User: The target is an N-acetyltransferase domain-containing protein from a Planctomycetota bacterium.

Target sequence: MTLVRSATIEDRAQLEGMHLAYLEALAQHDHPDWEPHELEDKWFTDRDRLFPYVVSDGDEVRGYMLVFGPKYSQAMGFEVNSYIHELFVCAELRGSGLAQAALEHALQERPGTWVTEGLESNGPASRFWARSLAGRPGLRDEVRGAFRTYWFKS

Starting 84-residue minibinder: MEELDFEKIDELRSIARGYASAVALFVLEVNDFEVLLRFFYDGTVLVTIDVRDGDDWRLVAQFETPEDELKEAVKETILELLNS

Backbone model:
């Protein structure tokens, strides 16, 4: 049974592991000298601007999603209510619908304007966004440098 | 006037080069300002500077600068804001 909820400090140990896996996946394509670093405390202390979620399959947390509110979205260069900064699902569970469930939960919880971005060269991520955002109100996308940026509403 | 720590910017740039930097947002606290940095692959940085306004943050500057001018640009901007 899929469950999505806001992350809390009690999730830190599991989030540290998944965040490391997320960063390692990014680094495989971009920077061979990358070194891991710890999950920032602000995920749990900056509750007005950062909105972390965990997604579970049964009793086990299997992924997470980090959403920025308006202030951090502005710092990314976007005047929107929400920006999807990170989305991760354990590799063995990709295609199981967990990432979609996290997205739908966050969109329902945070109505308004949204942006997300992905590396254009990341085929799986690009296919996920194209499929998951299809038919959303206000959907448009644009290639900007190495990224495809998606604007939409919820 | 509180001391400003611009050496932290070099640390953040090193970390950003270890990420695909366009997905990372870095935050510095300098006096009552928050300096938020987004590093791009082309060597530019989007700089956002907010000031604490009660329970919220108010935008006081936003600009792009080459990363090799970043420390000077941030310093000059903060000093101008403190003197205004």
């Amino acid at each position: 049974m899929t469950l999505v909820r806001s992350a809390t400090i009690e999730d830190r140990a599991q989030l540290e592991g998944m965040h490391l896996a997320y960063l390692e996946a990014l680094a495989q394509h971009d920077h061979p000298d990358w070194e891991p670093h710890e999950l920032e405390d602000k995920w749990f202390t900056d509750r007005d601007r950062l909105f972390p979620y965990v997604v579970s399959d049964g009793d086990e947390v299997r992924g997470y999603m980090l959403v920025f509110g308006p202030k951090y979205s502005q710092a990314m260069g976007f005047e929107v209510n929400s920006y999807i900064h990170e989305l991760f699902v354990c590799a063995e569970l990709r295609g199981s619908g967990l990432a979609q469930a996290a997205l739908e939960h966050a969109l329902q919880e945070r109505p308004g304007t949204w942006v997300t971005e992905g590396l254009e060269s990341n085929g799986p991520a690009s296919r996920f966004w194209a499929r998951s955002l299809a038919g959303r109100p206000g959907l448009r996308d644009e290639v900007r440098g190495a990224f495809r940026t998606y604007w939409f509403k919820s | 006037m509180e001391e400003l720590d611009f050496e932290k910017i070099d640390e953040l740039r090193s970390i950003a080069r270890g990420y695909a930097s366009a997905v990372a947002l870095f935050v510095l606290e300098v006096n009552d300002f928050e300096v938020l940095l987004r590093f791009f692959y082309d060597g530019t940085v989007l700089v956002t500077i907010d000031v604490r306004d009660g329970d919220d943050w108010r935008l006081v500057a936003q600009f792009e600068t080459p990363e090799d001018e970043l420390k000077e640009a941030v310093k000059e901007t903060i000093l101008e804001l403190l003197n205004s």

How does the binder sit?

Reply: All structures and binding outcomes here are computed predictions, not assay measurements. The binder's strands and Leu25 lie against the target's helical stretch from Lys71 to Met76. Binder Glu34, Arg38 and Asp50 form salt bridges with target Arg49, Glu117 and Lys71, respectively, while the loop carrying Tyr19 and Val23 reaches target His37 and Phe147. Each candidate mutates the reference, meaning the best binder so far.

User: Leu82, in the binder's second helix, has no steady target contact. Is Leu82 to Ile deleterious to binding?

Reply: No, it is predicted to be neutral, and the reference stays. Ile also makes no steady contact, which probably explains the tolerance, although binder Tyr19 loses its hydrogen bond to target His37.

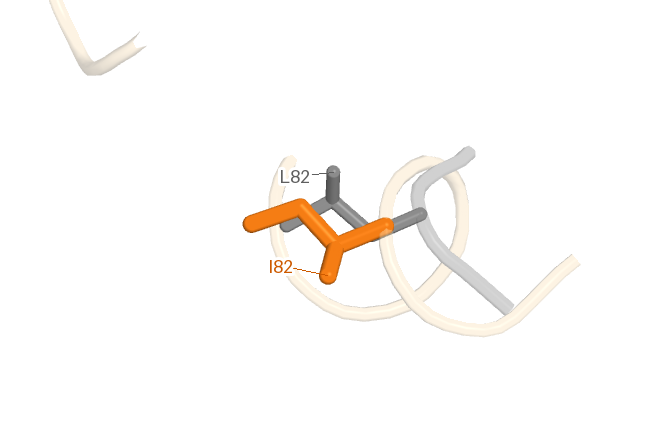
Leu82 to Ile, with the old side chain gray and the new one orange; target residues, blue in close-ups, are too distant to appear. Only one of the repeated predictions is pictured each time, with dashes for its possible hydrogen bonds; a bond that most other predictions lack is treated as absent in the text.

User: Leu46, on the third strand, grazes target Ala75, Met76 and Gly77. Any binding penalty from Leu46 to Phe?

Reply: Yes, a large predicted penalty. Phe packs against all three, but binder Val23 loses target Phe147 and binder Trp57 loses target Arg49. The bulkier ring may shift the binder out of position.

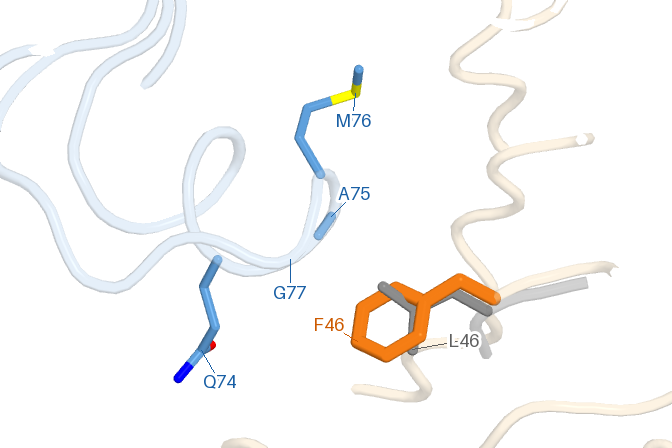
Leu46 to Phe beside target Gln74, Ala75, Met76 and Gly77.

User: Ile15, in the first helix, has no steady target contact, while Leu25 nestles against target Phe68, Tyr72, Ala75 and Met76. What would you expect from Ile15 to Ser with Leu25 to Phe?

Reply: Probably weaker binding. Phe keeps the same partners and Ser gains none. The ring may fit less well, or Ser may destabilize the helix; the contacts don't settle it.

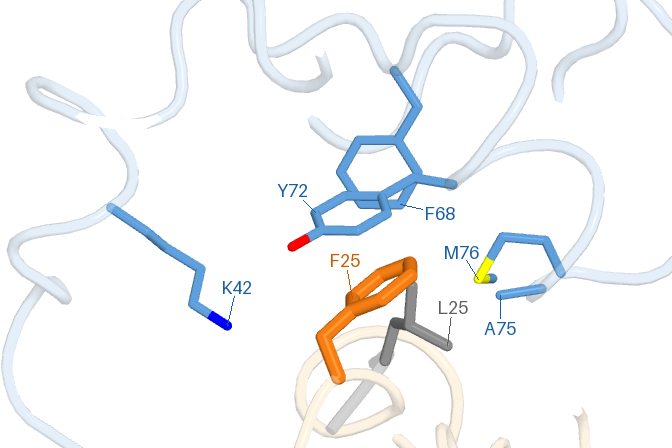
Leu25 to Phe among target Phe68, Tyr72, Ala75 and Met76.

User: Gly18 brushes target His31 and Trp34. Tyr19 packs on target Leu23 and His37, hydrogen-bonding to the latter. Ala22 touches target Phe147, and Tyr41 bonds to target Asp30 and touches Ala146. Are Gly18 to Phe, Tyr19 to His, Ala22 to Ile and Tyr41 to Phe together likely to make the binder stickier?

Reply: No, likely less sticky. Phe18 gains target Ala27 and Trp34, but His19 keeps only its hydrogen bond, Ile22 has no steady contact, and Phe41, lacking a hydroxyl, keeps only target Ala146. The losses may outweigh the gain, though no single mutation can be blamed.

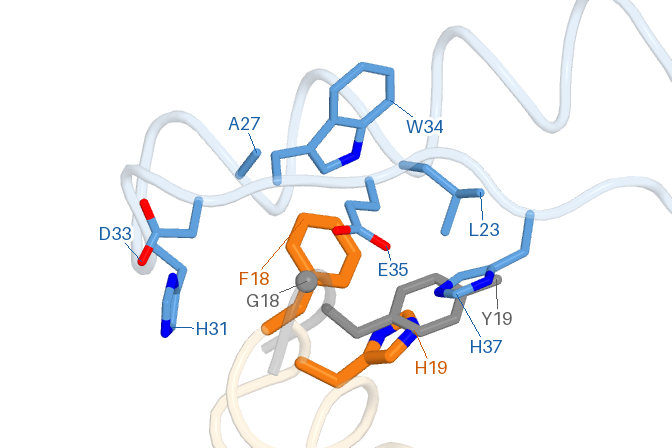
Tyr19 to His and Gly18 to Phe near target Leu23, Ala27, Trp34 and His37.

User: Leu25 sits in its hydrophobic patch, and Gln62, on the fourth strand, hydrogen-bonds to target Gln74's backbone. Is Leu25 to His with Gln62 to Phe deleterious?

Reply: Yes, predicted binding is far worse, with no reliable placement of the binder. His brings polarity into a greasy patch and Phe cannot make Gln's hydrogen bond; either could be responsible.

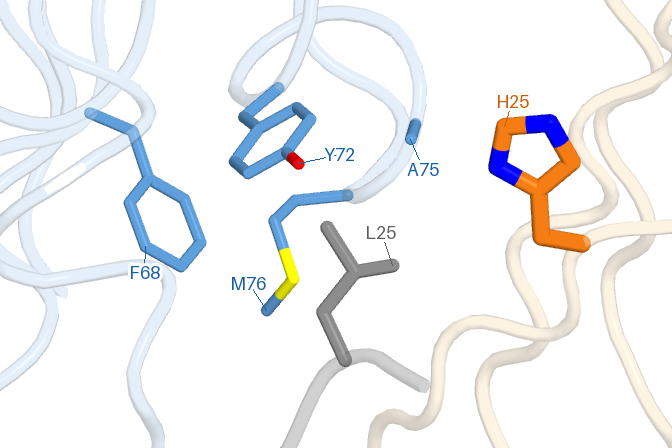
Leu25 to His, laid onto the reference's pose, near target Phe68, Tyr72, Ala75 and Met76.

User: Thr48, on the third strand, rests on target Ala75. Any penalty from Thr48 to Leu?

Reply: Yes, a severe one in the prediction, which leaves the binder's position uncertain. The space against target Ala75 may be too tight for the longer Leu.

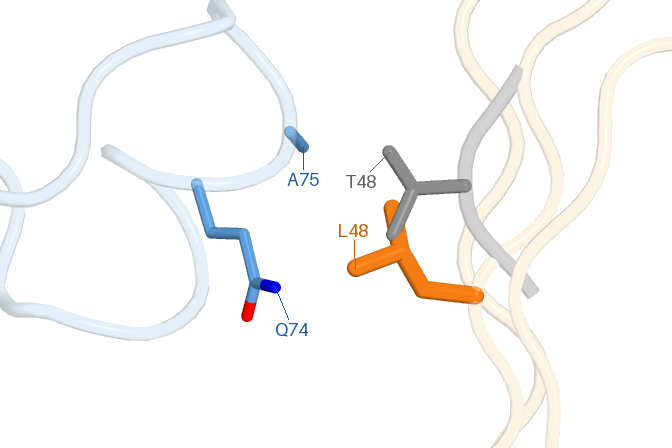
Thr48 to Leu beside target Gln74 and Ala75.

User: Arg38, on the second strand, packs on target Met76, hydrogen-bonds to its backbone and pairs with target Glu117. What should Arg38 to Leu do?

Reply: Probably weaken binding greatly; no dependable pose emerges. Leu can supply neither the charge nor the hydrogen bond, suggesting that hydrophobic packing alone is insufficient here.

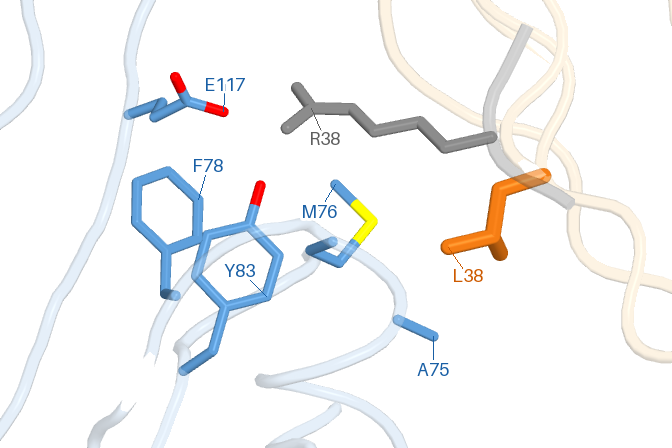
Arg38 to Leu near target Met76, Phe78, Tyr83 and Glu117.

User: Ala20, in a loop, skims target Asp30 and Leu119, and Glu34, on the second strand, pairs with target Arg49. Is Ala20 to Pro with Glu34 to Tyr likely to make it stickier?

Reply: No, likely less sticky. Pro packs on target Asp30, and binder Ile15 and Trp57 gain contacts, but Tyr34 finds no steady partner. The lost salt bridge is a plausible cause, as is a stiffened loop.

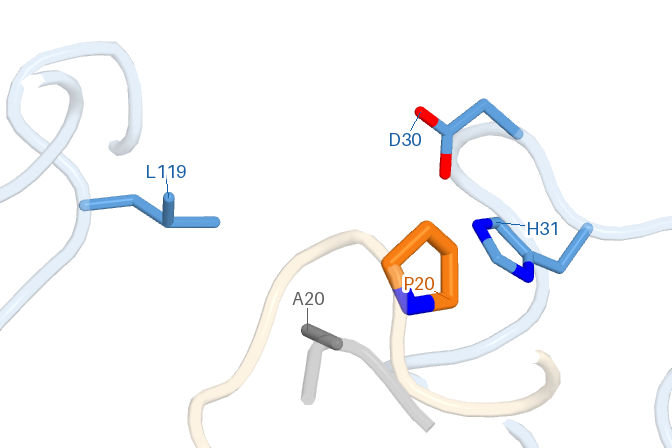
Ala20 to Pro near target Asp30, His31 and Leu119.

User: Tyr19 lies on target Leu23 and His37, Val27 grazes target Lys42 and Tyr72, Glu34 pairs with target Arg49, and Leu59 touches target Gln74. Is combining Tyr19 to Asp, Val27 to Ala, Glu34 to Arg and Leu59 to Gln deleterious?

Reply: Yes, heavily so in the prediction, and no trustworthy pose remains. Three hydrophobic side chains shrink or turn polar, and Arg34 could repel target Arg49, but their effects cannot be separated.

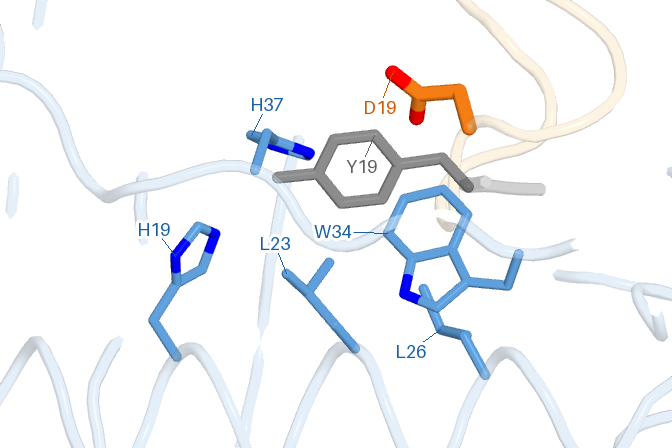
Tyr19 to Asp near target Leu23, Leu26, Trp34 and His37.

User: Leu36, on the second strand, packs against target Tyr72 and Ala75. Any penalty from Leu36 to Ile?

Reply: Yes, a predicted penalty. Ile keeps both partners and binder Val23 gains target Met76, but binder Leu25 loses target Ala75, Trp57 its contact with target Arg49, and Tyr19 its hydrogen bond. Branching nearer the backbone may unsettle the fit.

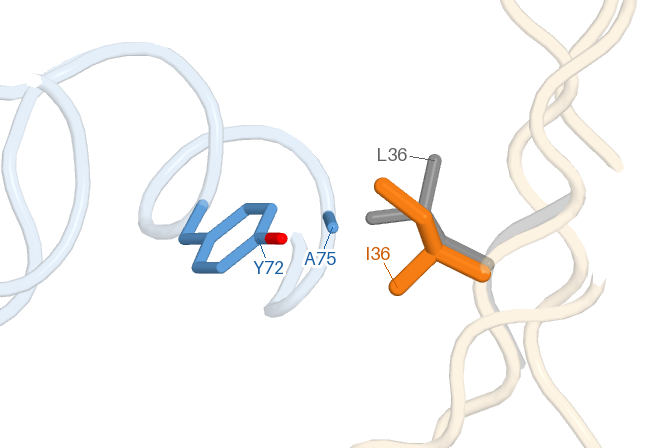
Leu36 to Ile against target Tyr72 and Ala75.

User: Arg17, in the first helix, makes a backbone hydrogen bond to target His31. Asp50, on the third strand, packs and pairs with target Lys71. What would you expect from Arg17 to Lys with Asp50 to Tyr?

Reply: Probably stronger binding, and this candidate becomes the reference. Lys17 only brushes target His31, while Tyr50 packs on target Lys71 and hydrogen-bonds to its backbone and to target Gln74. Binder Glu34 switches from target Arg49 to Lys71, and binder Asp55 and Asp56 engage that arginine as Trp57 leaves it. This rearranged network may explain the gain, though neither mutation is tested alone.

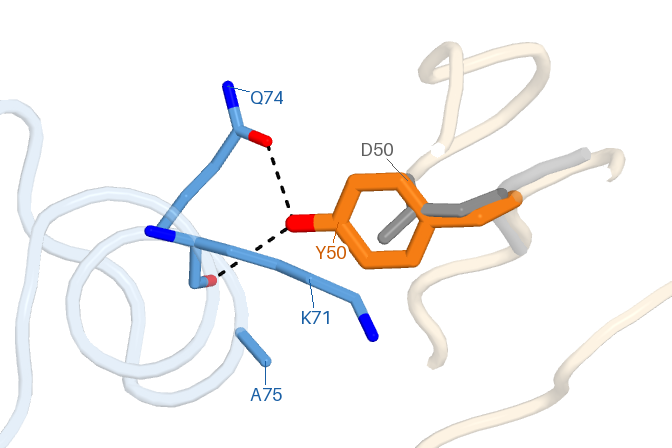
Asp50 to Tyr beside target Lys71, Gln74 and Ala75.

User: Glu34 now pairs with target Lys71. Is Glu34 to Arg likely to make the binder stickier?

Reply: No, likely far less sticky, with no convincing placement. The reversal presumably turns attraction to target Lys71 into repulsion, consistent with the earlier setbacks when this acid is replaced.

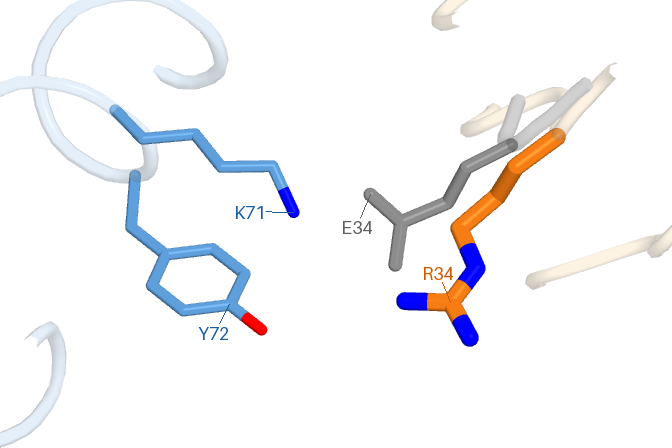
Glu34 to Arg, laid onto the reference's pose, near target Lys71 and Tyr72.

User: Leu36 still touches target Tyr72 and Ala75. Is Leu36 to Phe deleterious?

Reply: No, it is predicted to be advantageous and joins the reference. Phe keeps both partners and adds target Lys71. Binder Tyr41 bonds to target Asp30, and binder Ala20 trades target Leu26 for Leu23. A broad ring seems to cover this surface better than Leu or Ile.

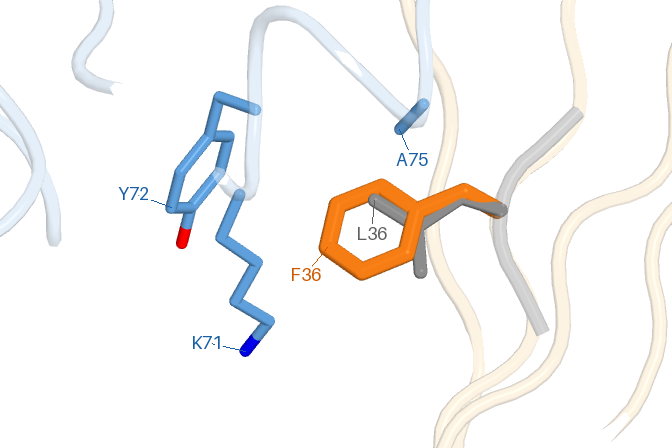
Leu36 to Phe against target Lys71, Tyr72 and Ala75.

User: Arg38 still holds target Met76 and Glu117. Any penalty from Arg38 to Asp?

Reply: Yes, a steep predicted penalty, and the pose becomes unreliable. Short, negative Asp may repel target Glu117. As with Leu, the likely loss is arginine's long reach and positive charge.

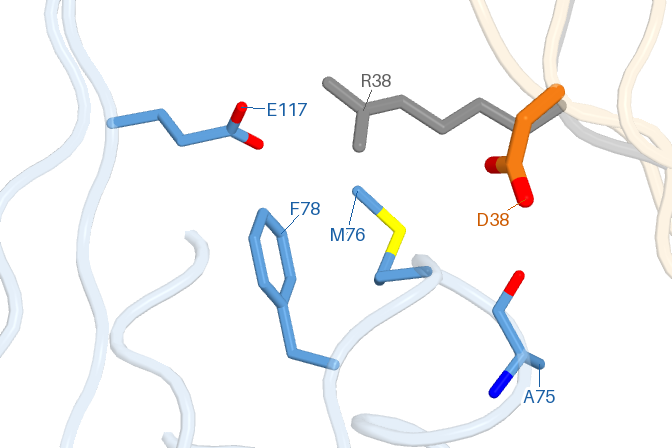
Arg38 to Asp, laid onto the reference's pose, near target Met76, Phe78 and Glu117.

User: Tyr41, in a loop, hydrogen-bonds to target Asp30 and packs on it, Ala146 and Phe147. What should Tyr41 to Gln do to binding?

Reply: Probably nothing, so Tyr stays. Gln keeps the hydrogen bond without the packing. Binder Ala20 swaps partners, Val23 loses target Phe147, and binder Ser21 gains a backbone bond to target Asp30. The ring appears dispensable, perhaps because the neighboring loop compensates.

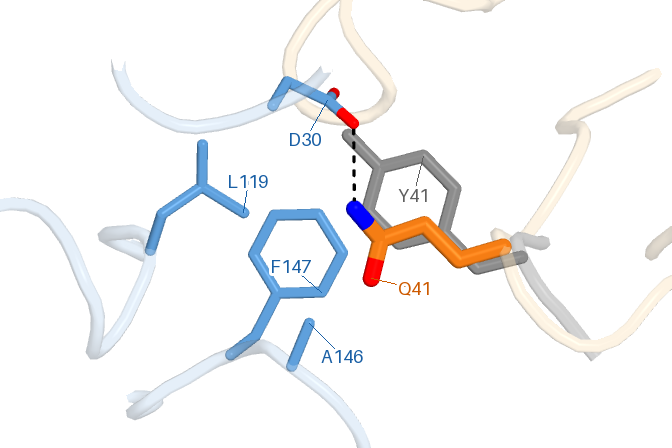
Tyr41 to Gln near target Asp30, Ala146 and Phe147.

User: Ala20 packs on target Leu23, Ala27 and Trp34, Ser21 skims target Leu26, and Ala22 touches target Phe147. Val27, on the first strand, grazes target Lys42. Are Ala20 to Ile, Ser21 to Pro, Ala22 to Gly and Val27 to Glu together likely to make it stickier?

Reply: Yes, likely stickier, and all four enter the reference. Ile20 packs on target Leu26, Ala27 and His31, Pro21 also meets that histidine, and Gly22 only brushes the target. Glu27 forms a salt bridge with target Lys42. Binder Gln62 gains a hydrogen bond to target Gln74 as Tyr50 loses one. The reshaped loop and new charge pair may both help, but neither is isolated.

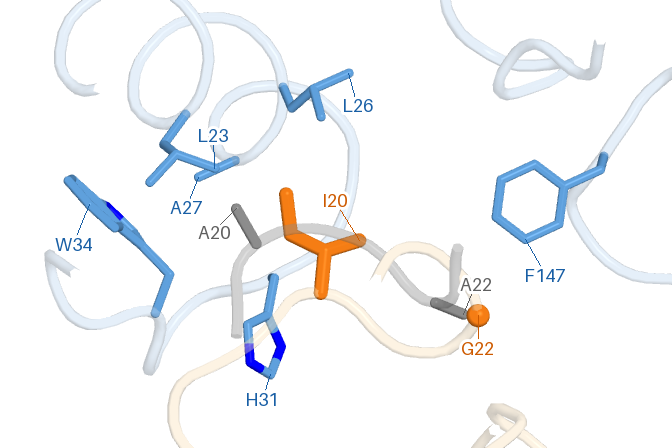
Ala20 to Ile and Ala22 to Gly near target Leu26, Ala27, His31 and Phe147.

User: Which design is best overall?

Reply: That candidate, with a confidently modelled interface and far better predicted binding than the start. It carries Lys17, Ile20, Pro21, Gly22, Glu27, Phe36 and Tyr50.

Final sequence: MEELDFEKIDELRSIAKGYIPGVALFELEVNDFEVFLRFFYDGTVLVTIYVRDGDDWRLVAQFETPEDELKEAVKETILELLNS

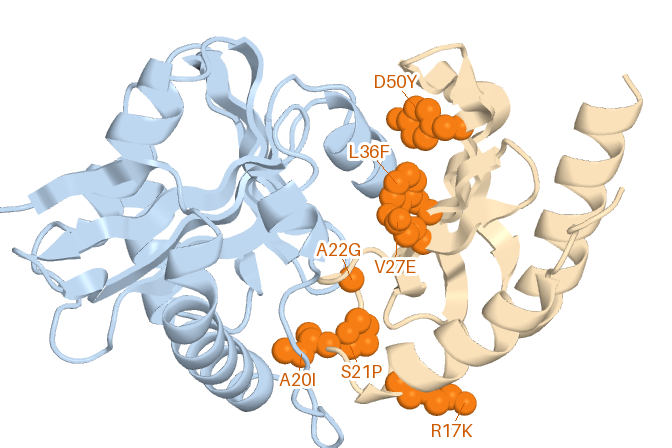
The final complex, with the target pale blue, the binder pale orange and the changed side chains as orange spheres.

User: What does this target want from a binder?

Reply: The predictions favor close coverage of target Lys71 to Met76, flanked by matched charges. Single mutations give the clearest guidance on the binder's side: aromatic Phe at 36, compact Thr at 48, Leu rather than Phe at 46, an acid at 34 facing target Lys71, and Arg at 38 reaching target Met76 and Glu117. Position 41 accepts Tyr or Gln, both hydrogen-bonding to target Asp30.

Combined mutations more tentatively support keeping binder Tyr19, Leu25 and Gln62, and adding Tyr50, Glu27 opposite target Lys42, and an Ile20–Pro21 loop against target His31. The predictions argue against reversing the charge at 34, removing or reversing it at 38, placing Ile at 36, and adding bulk at 46 or 48.